# Fitting a nanobody to the helical face of an ABM domain

The surface covered by the binder was a largely helical face of an ABM domain-containing protein from Gammaproteobacteria, formed by two stretches far apart in sequence. The binder, a nanobody, met it with its three complementarity-determining regions (CDRs) and part of its framework.

Target sequence: MSFQLLVQFPVKPDQVDGFLQLLQGAKSRIAAAEGCEGVEVLHSTENPGKVVLSEIWQSKELHDAYAEKMRASGSMNAMAEFLAGAPESEFFEIS

Starting nanobody: QVQLQESGGGLVQAGGSLRLSCAASGNEEDLNLLGWYRQAPGKEREFVAAITLIGSAGYADSVKGRFTISRDNAKNTVYLQMNSLKPEDTAVYYCASILSGYWGQGTQVTVSS

Co-folded model of the target and the binder:
Amino acid sequence: MSFQLLVQFPVKPDQVDGFLQLLQGAKSRIAAAEGCEGVEVLHSTENPGKVVLSEIWQSKELHDAYAEKMRASGSMNAMAEFLAGAPESEFFEIS
Amino acid sequence: QVQLQESGGGLVQAGGSLRLSCAASGNEEDLNLLGWYRQAPGKEREFVAAITLIGSAGYADSVKGRFTISRDNAKNTVYLQMNSLKPEDTAVYYCASILSGYWGQGTQVTVSS
Repeated sequence: MSFQLLVQFPVKPDQVDGFLQLLQGAKSRIAAAEGCEGVEVLHSTENPGKVVLSEIWQSKELHDAYAEKMRASGSMNAMAEFLAGAPESEFFEIS
Repeated sequence: QVQLQESGGGLVQAGGSLRLSCAASGNEEDLNLLGWYRQAPGKEREFVAAITLIGSAGYADSVKGRFTISRDNAKNTVYLQMNSLKPEDTAVYYCASILSGYWGQGTQVTVSS
């Protein structure tokens, strides 16, 4: 059973272009991770600061393994400096 | 693979300045987010600054207003201009390819009081 993860990033207004470019590189890395079945970067047409990373994973465990590597690398601290607030995320079952 | 080579560290008096350089090479996507971390003796490694390919920069609160990160994409080189240095800035400074998880070997910065 595959799971959909949506991660919503509230991006600082002056950082949106840089953050979108950053996420295109992250998209490639996530897509190559064990257990990832797809990833897309979404940018809201109505709220310029809202960016969503959409990921499909074989299991929550495989996603958690990838996320721990990113946490251990310090990547989240660096990304946080581009954001106006904490990201929000939720897993969904695909129906 | 990514290679990162820091230079420019040294000993400086409090209130002084240093400019660190990091020569980077690798796949273009690995060089998308470059930055600096530091580790003081007996402390955990901490984030200092990051810069995207198009020049958007983020800074840790402890260095805002004193440090400036920049990059020269023609040379694949990242710079950290450190002004108004304090003894608590003493650390080994590491260049990083942040999202890919590659690190340089580090350069020592020592700020004497």

All structures and effects on binding were computed, and none was tested by experiment. Residues are numbered sequentially along each chain, not by an antibody convention. Each variant was made from, and compared with, the best design so far, called the template.

## 1. Binder positions 54 and 59

With leucine in place of Ile54 and serine in place of Tyr59, both in CDR2, the nanobody was predicted to be an inferior binder. Ile54 had rested against the target's Asp17, Gly18 and Gln21, whereas Tyr59 only grazed its Glu81. The variant could not be placed reliably on the target, so its contacts offered no explanation, and neither mutation could be singled out. The starting design remained the template.

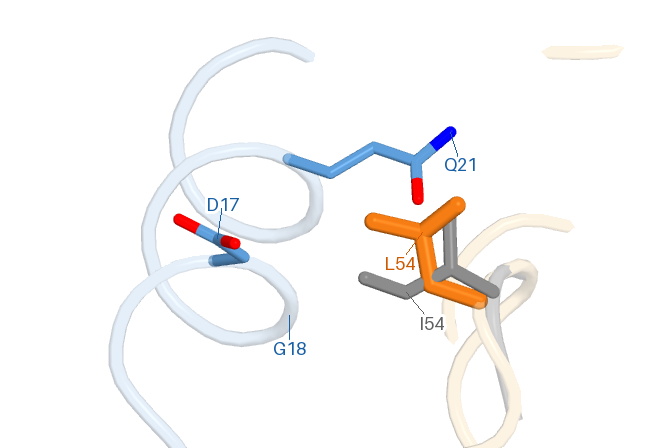
Leucine in place of Ile54 near target Asp17, Gly18 and Gln21, with old side chains gray, new ones orange and target residues blue throughout the close-ups. Here and below, any dashes link polar atoms that lie close in one sampled model; some don't hold up in repeat predictions, and the text doesn't count them.

## 2. Binder position 33

With phenylalanine in place of Leu33, predicted binding went up sharply. This CDR1 leucine had touched the target's Leu22 and Phe82; the ring kept both contacts and also reached Ala78. A broad nonpolar side chain probably filled this hydrophobic patch between the target's helices more completely. The variant became the template.

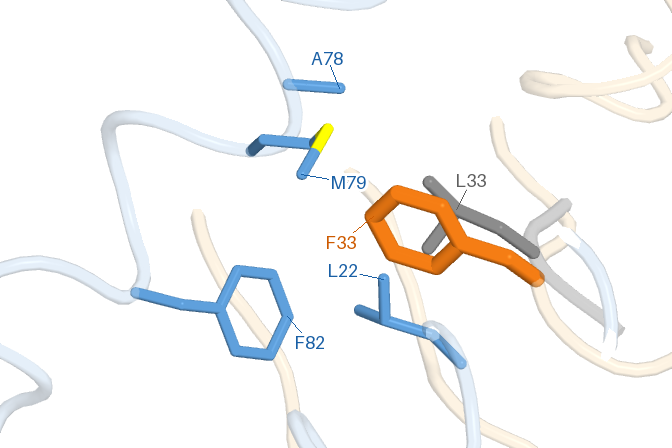
Phenylalanine in place of Leu33, with target Leu22, Ala78, Met79 and Phe82.

## 3. Binder positions 98 and 100

Introduced together into CDR3, methionine in place of Ile98 and tryptophan in place of Ser100 were neutral for predicted binding. The tryptophan extended beyond the serine's contact with target Arg29 to Ala26 and Met70, while the methionine kept target Ala78 but lost Ser75. Elsewhere, binder Glu29 gained a salt bridge to target Arg29, and binder Leu99 lost contact with target Ala26. Gains and losses may have cancelled, and neither mutation was kept.

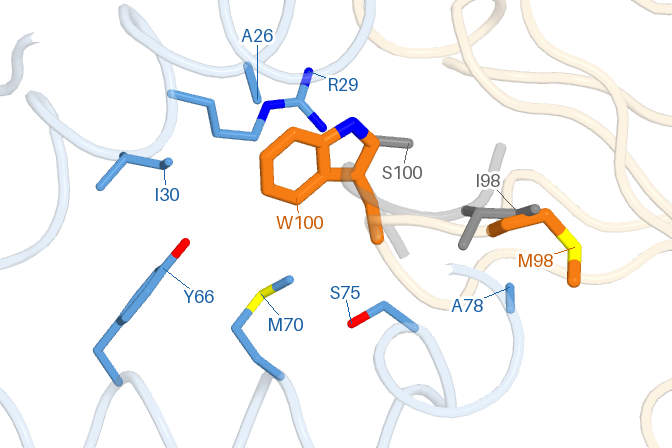
Methionine in place of Ile98 and tryptophan in place of Ser100, with target residues including Ala26, Arg29, Met70, Ser75 and Ala78.

## 4. Binder positions 52 and 99

Relative to the template, valine in place of Thr52 and tryptophan in place of Leu99 made the nanobody a better binder in the model. In CDR2, exchanging threonine's hydroxyl for a methyl group preserved contact with target Gly18 and Phe82 and added Gln21 and Leu22.

In CDR3, the tryptophan retained the leucine's contacts with target Leu22, Ala26 and Met79, gave up Met70, and reached Gly25, Arg29, Ser75 and Met76. It also hydrogen-bonded to the backbone of target Leu22, as suits an indole, which combines a large nonpolar face with a hydrogen-bond donor. Either mutation could have contributed, and both entered the template.

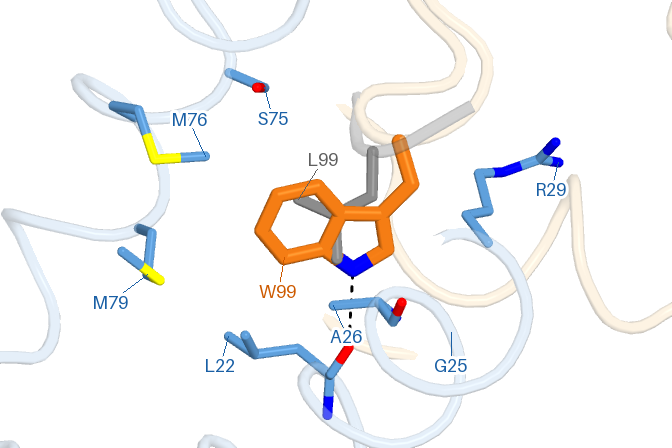
Tryptophan in place of Leu99, with target Leu22, Gly25, Ala26, Arg29, Ser75, Met76 and Met79.

## 5. Binder positions 32 and 53

With isoleucine in place of Asn32 in CDR1 and lysine in place of Leu53 in CDR2, predicted affinity moved upward. The isoleucine lay against target Gln21, as the asparagine had. The lysine preserved a backbone hydrogen bond to that glutamine but lost the leucine's packing against it. These contacts did not account for the gain, which could not be assigned to either mutation. Both were carried forward.

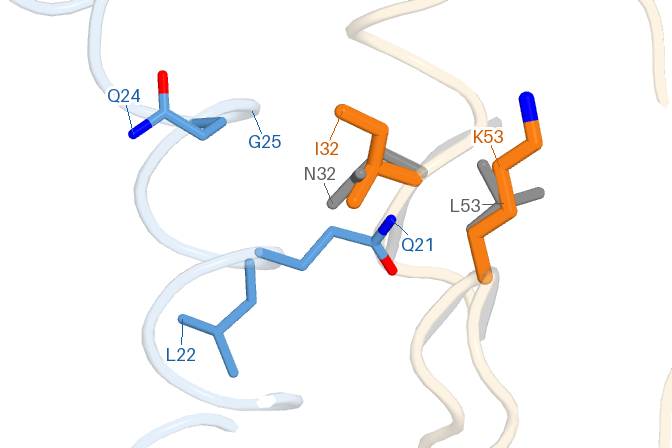
Isoleucine in place of Asn32 and lysine in place of Leu53, with target Gln21, Leu22, Gln24 and Gly25.

## 6. Binder positions 29 and 100

With aspartate in place of Glu29 and glycine in place of Ser100, the nanobody was predicted to be an equivalent binder. In CDR1, the glutamate had only brushed target Gly25 and Ser28, while the shorter aspartate settled against Ser28 and hydrogen-bonded to it. Glycine, like serine, scarcely reached target Arg29. A hydrogen bond at the rim may offer little because it competes with water. The template stood.

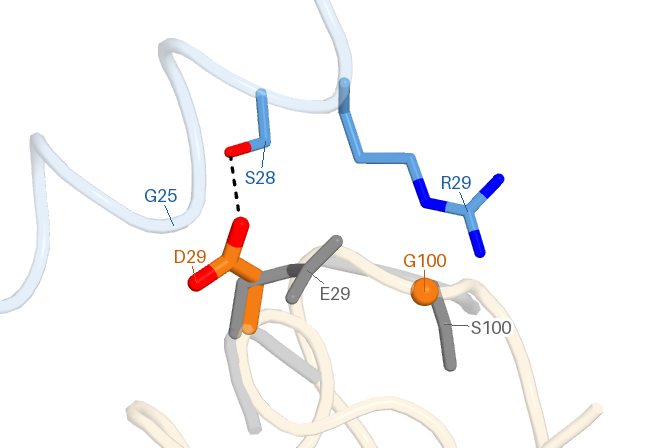
Aspartate in place of Glu29 and glycine in place of Ser100, with target Gly25, Ser28 and Arg29.

## 7. Binder positions 33 and 100

With leucine in place of Phe33 and glycine in place of Ser100, modelled binding went down. The ring had by now spanned target Leu22, Ala78, Met79 and Phe82, but leucine reached only Leu22. Binder Val52 also lost contact with target Gln21 and Phe82. Glycine changed little locally, and variant 2 had isolated the advantage of phenylalanine over leucine, so the missing ring was the likely cause. Both mutations were discarded.

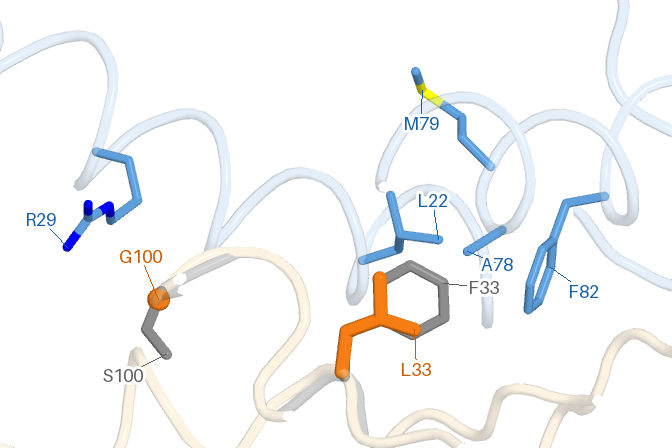
Leucine in place of Phe33 and glycine in place of Ser100, with target Leu22, Arg29, Ala78, Met79 and Phe82.

## 8. Binder positions 57 and 100

Introduced into the template, leucine in place of Ala57 and alanine in place of Ser100 made a neutral change to expected binding. Position 57 in CDR2 hydrogen-bonded to target Gln15 through its backbone, which leucine could do as well as alanine. Position 100 stayed at the fringe of target Arg29. Small shifts elsewhere, including loss of a salt bridge between binder Lys64 and target Glu81, had no evident net effect. Neither mutation was retained.

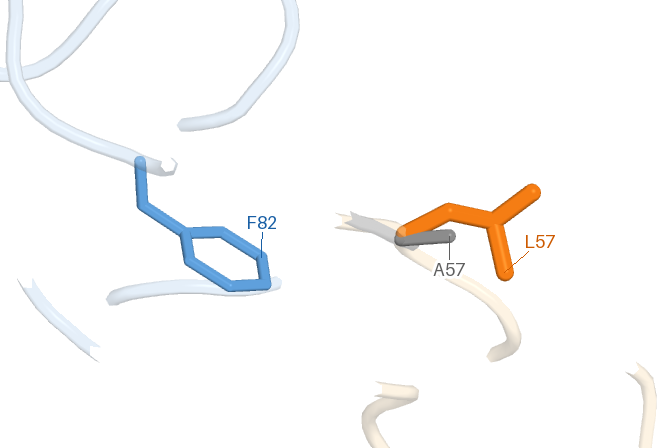
Leucine in place of Ala57, with target Phe82.

## 9. Binder position 98

Relative to the template, serine in place of Ile98 gave an equivalent binder in the prediction. The isoleucine's packing against target Ser75 and Ala78 gave way to a backbone hydrogen bond with Ser75. Either that packing was worth little or the new contacts made up for it. The template kept isoleucine.

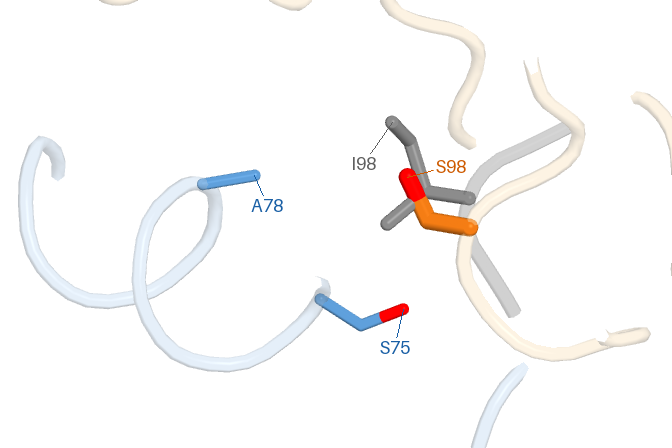
Serine in place of Ile98, with target Ser75 and Ala78.

## 10. Binder positions 99 and 100

With leucine in place of Trp99 and glycine in place of Ser100, computed affinity moved downward. Leucine touched target Gly25 and Ala26 and made a backbone hydrogen bond to Arg29, but it lost the tryptophan's hydrogen bond to Leu22 and its packing against Leu22, Ser75 and Met79. Because the glycine had been tolerated in variant 6, loss of the indole was the more plausible cause, although it was not tested alone. The template was unchanged.

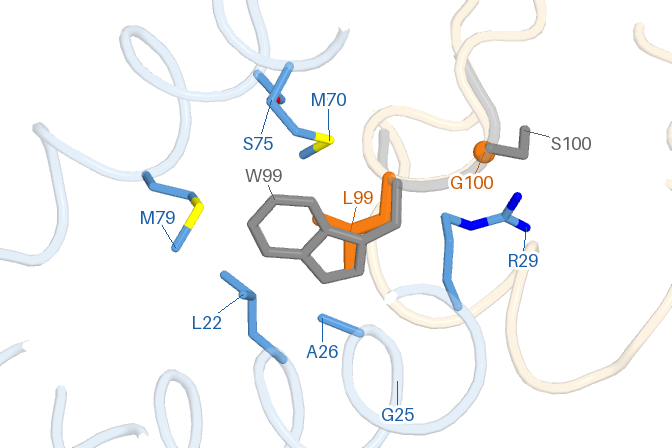
Leucine in place of Trp99 and glycine in place of Ser100, with target residues including Leu22, Gly25, Ala26, Arg29, Ser75 and Met79.

## 11. Binder position 53

With glycine in place of Lys53, the nanobody was predicted to be a far inferior binder. The backbone hydrogen bond to target Gln21 disappeared. Framework contacts shifted too, as binder Tyr37 left target Gly74 for Ser75 and Asn77. Since leucine and lysine had both supported the bond to Gln21, glycine's flexibility may have unsettled CDR2 and altered how the nanobody sat. Lysine was retained.

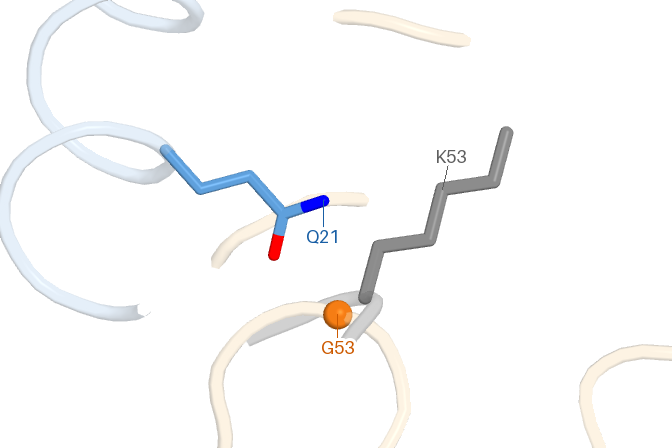
Glycine in place of Lys53, with target Gln21.

## 12. Binder position 100

With asparagine in place of Ser100, predicted binding stayed put. The asparagine lay more fully against target Arg29, and neighboring binder Trp99 gained packing and a backbone hydrogen bond there. Added contact with this flexible, charged side chain apparently brought little benefit, and the mutation was not adopted.

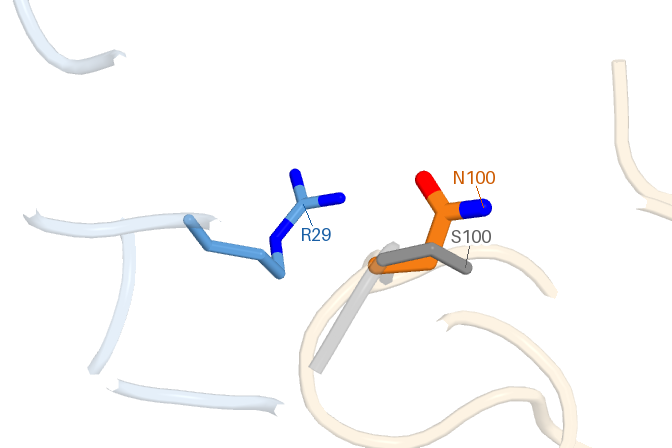
Asparagine in place of Ser100, with target Arg29.

## 13. Binder positions 52 and 100

Introduced together, alanine in place of Val52 and glycine in place of Ser100 were a setback for modelled binding. Valine had contacted target Gly18, Gln21, Leu22 and Phe82, whereas alanine reached only Leu22. The glycine again remained marginal, so the loss probably came from underfilling the space at position 52. The template stood.

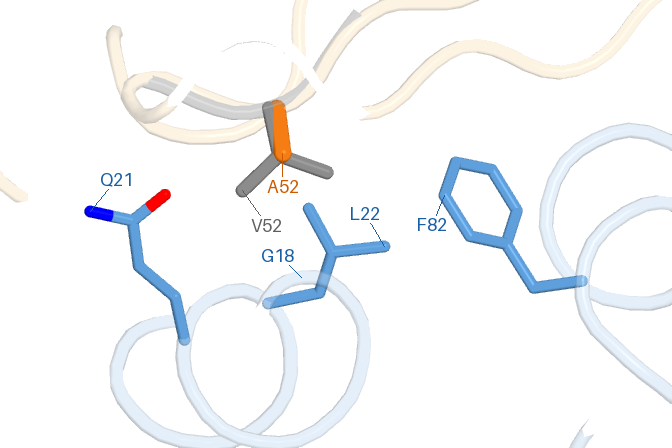
Alanine in place of Val52, with target Gly18, Gln21, Leu22 and Phe82.

## 14. Binder position 59

Relative to the template, phenylalanine in place of Tyr59 left the nanobody an equivalent binder by prediction. Both rings merely skimmed target Glu81, suggesting that the tyrosine hydroxyl did little at the interface. The mutation was not kept.

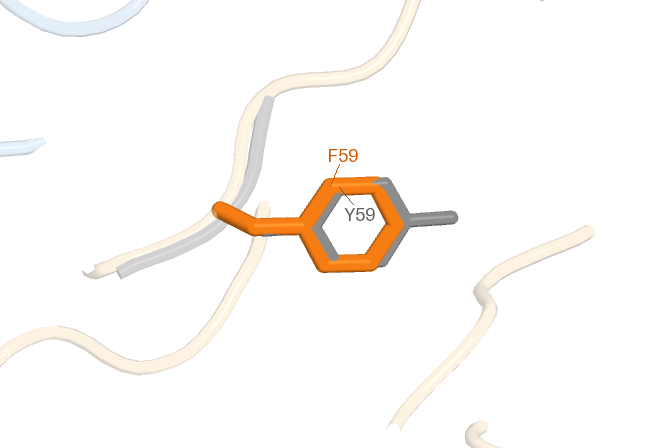
Phenylalanine in place of Tyr59, with no target residue near enough to be drawn.

## 15. Binder position 33

With methionine in place of Phe33, expected affinity moved downward. Methionine still touched target Leu22, Ala78 and Phe82 but missed Met79, and binder Val52 again lost target Gln21 and Phe82. Hydrophobicity alone thus seemed insufficient: a rigid, flat ring probably both filled the patch and supported the neighboring packing. Phenylalanine stayed.

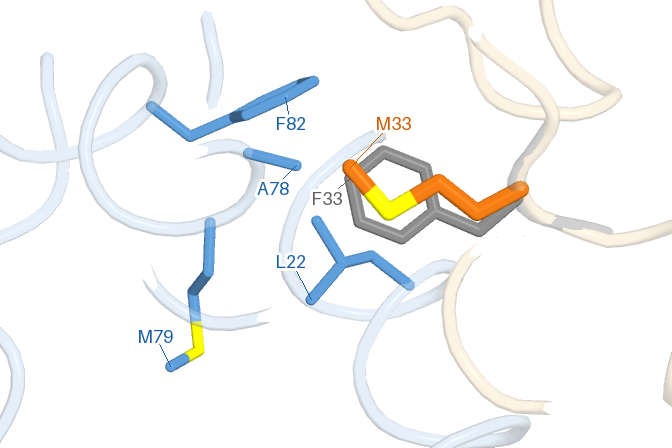
Methionine in place of Phe33, with target Leu22, Ala78, Met79 and Phe82.

## 16. Binder positions 57 and 98

With leucine in place of Ala57 and threonine in place of Ile98, the nanobody was predicted to be an equivalent binder. The backbone hydrogen bond to target Gln15 survived, and threonine kept contact with target Ser75 while losing Ala78. Both positions again appeared tolerant, and neither mutation was adopted.

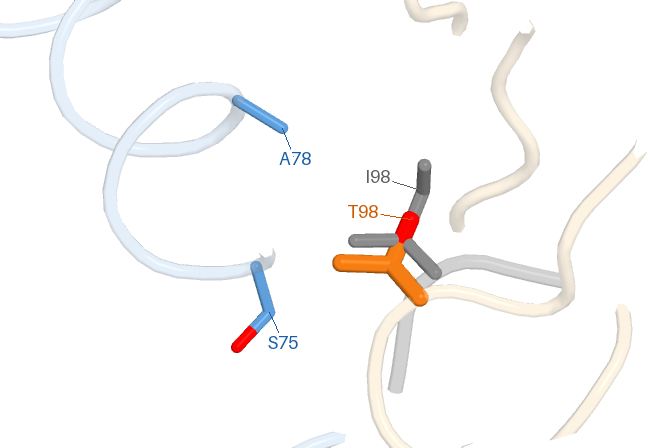
Threonine in place of Ile98, with target Ser75 and Ala78.

## What the target wants from a binder

The best design was variant 5, which carried Ile32, Phe33, Val52, Lys53 and Trp99 and was predicted to bind far better than the starting nanobody.

Final nanobody: QVQLQESGGGLVQAGGSLRLSCAASGNEEDLIFLGWYRQAPGKEREFVAAIVKIGSAGYADSVKGRFTISRDNAKNTVYLQMNSLKPEDTAVYYCASIWSGYWGQGTQVTVSS

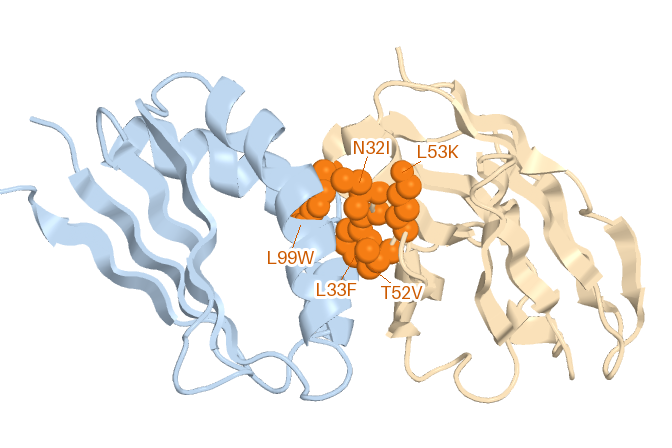
The final complex, with the target pale blue, the binder pale orange and side chains that differ from the start as orange spheres.

The predictions favored close nonpolar packing around target Leu22, Ala78, Met79 and Phe82. The clearest preference was for an aromatic ring at binder position 33. Paired mutations also pointed to valine at 52 and to tryptophan at 99, where it spanned both helical stretches and hydrogen-bonded to the target backbone. Position 53 favored a non-glycine residue that preserved the backbone bond to target Gln21. Ile32 and Lys53 helped as a pair, for reasons the contacts left unclear.

Around this core, binder Asp30 formed a salt bridge with target Arg29, and framework Tyr37 and Phe47 covered target Gly74, Asn77, Ala78 and Glu81, though none was tested by mutation. Ile54 was worth keeping, given the unresolved result of variant 1. Positions 29, 57, 98 and 100 tolerated change without predicted gain, as did position 59 when it kept its ring. The models argued chiefly against glycine at 53, leucine or methionine at 33, and smaller side chains at 52 and 99.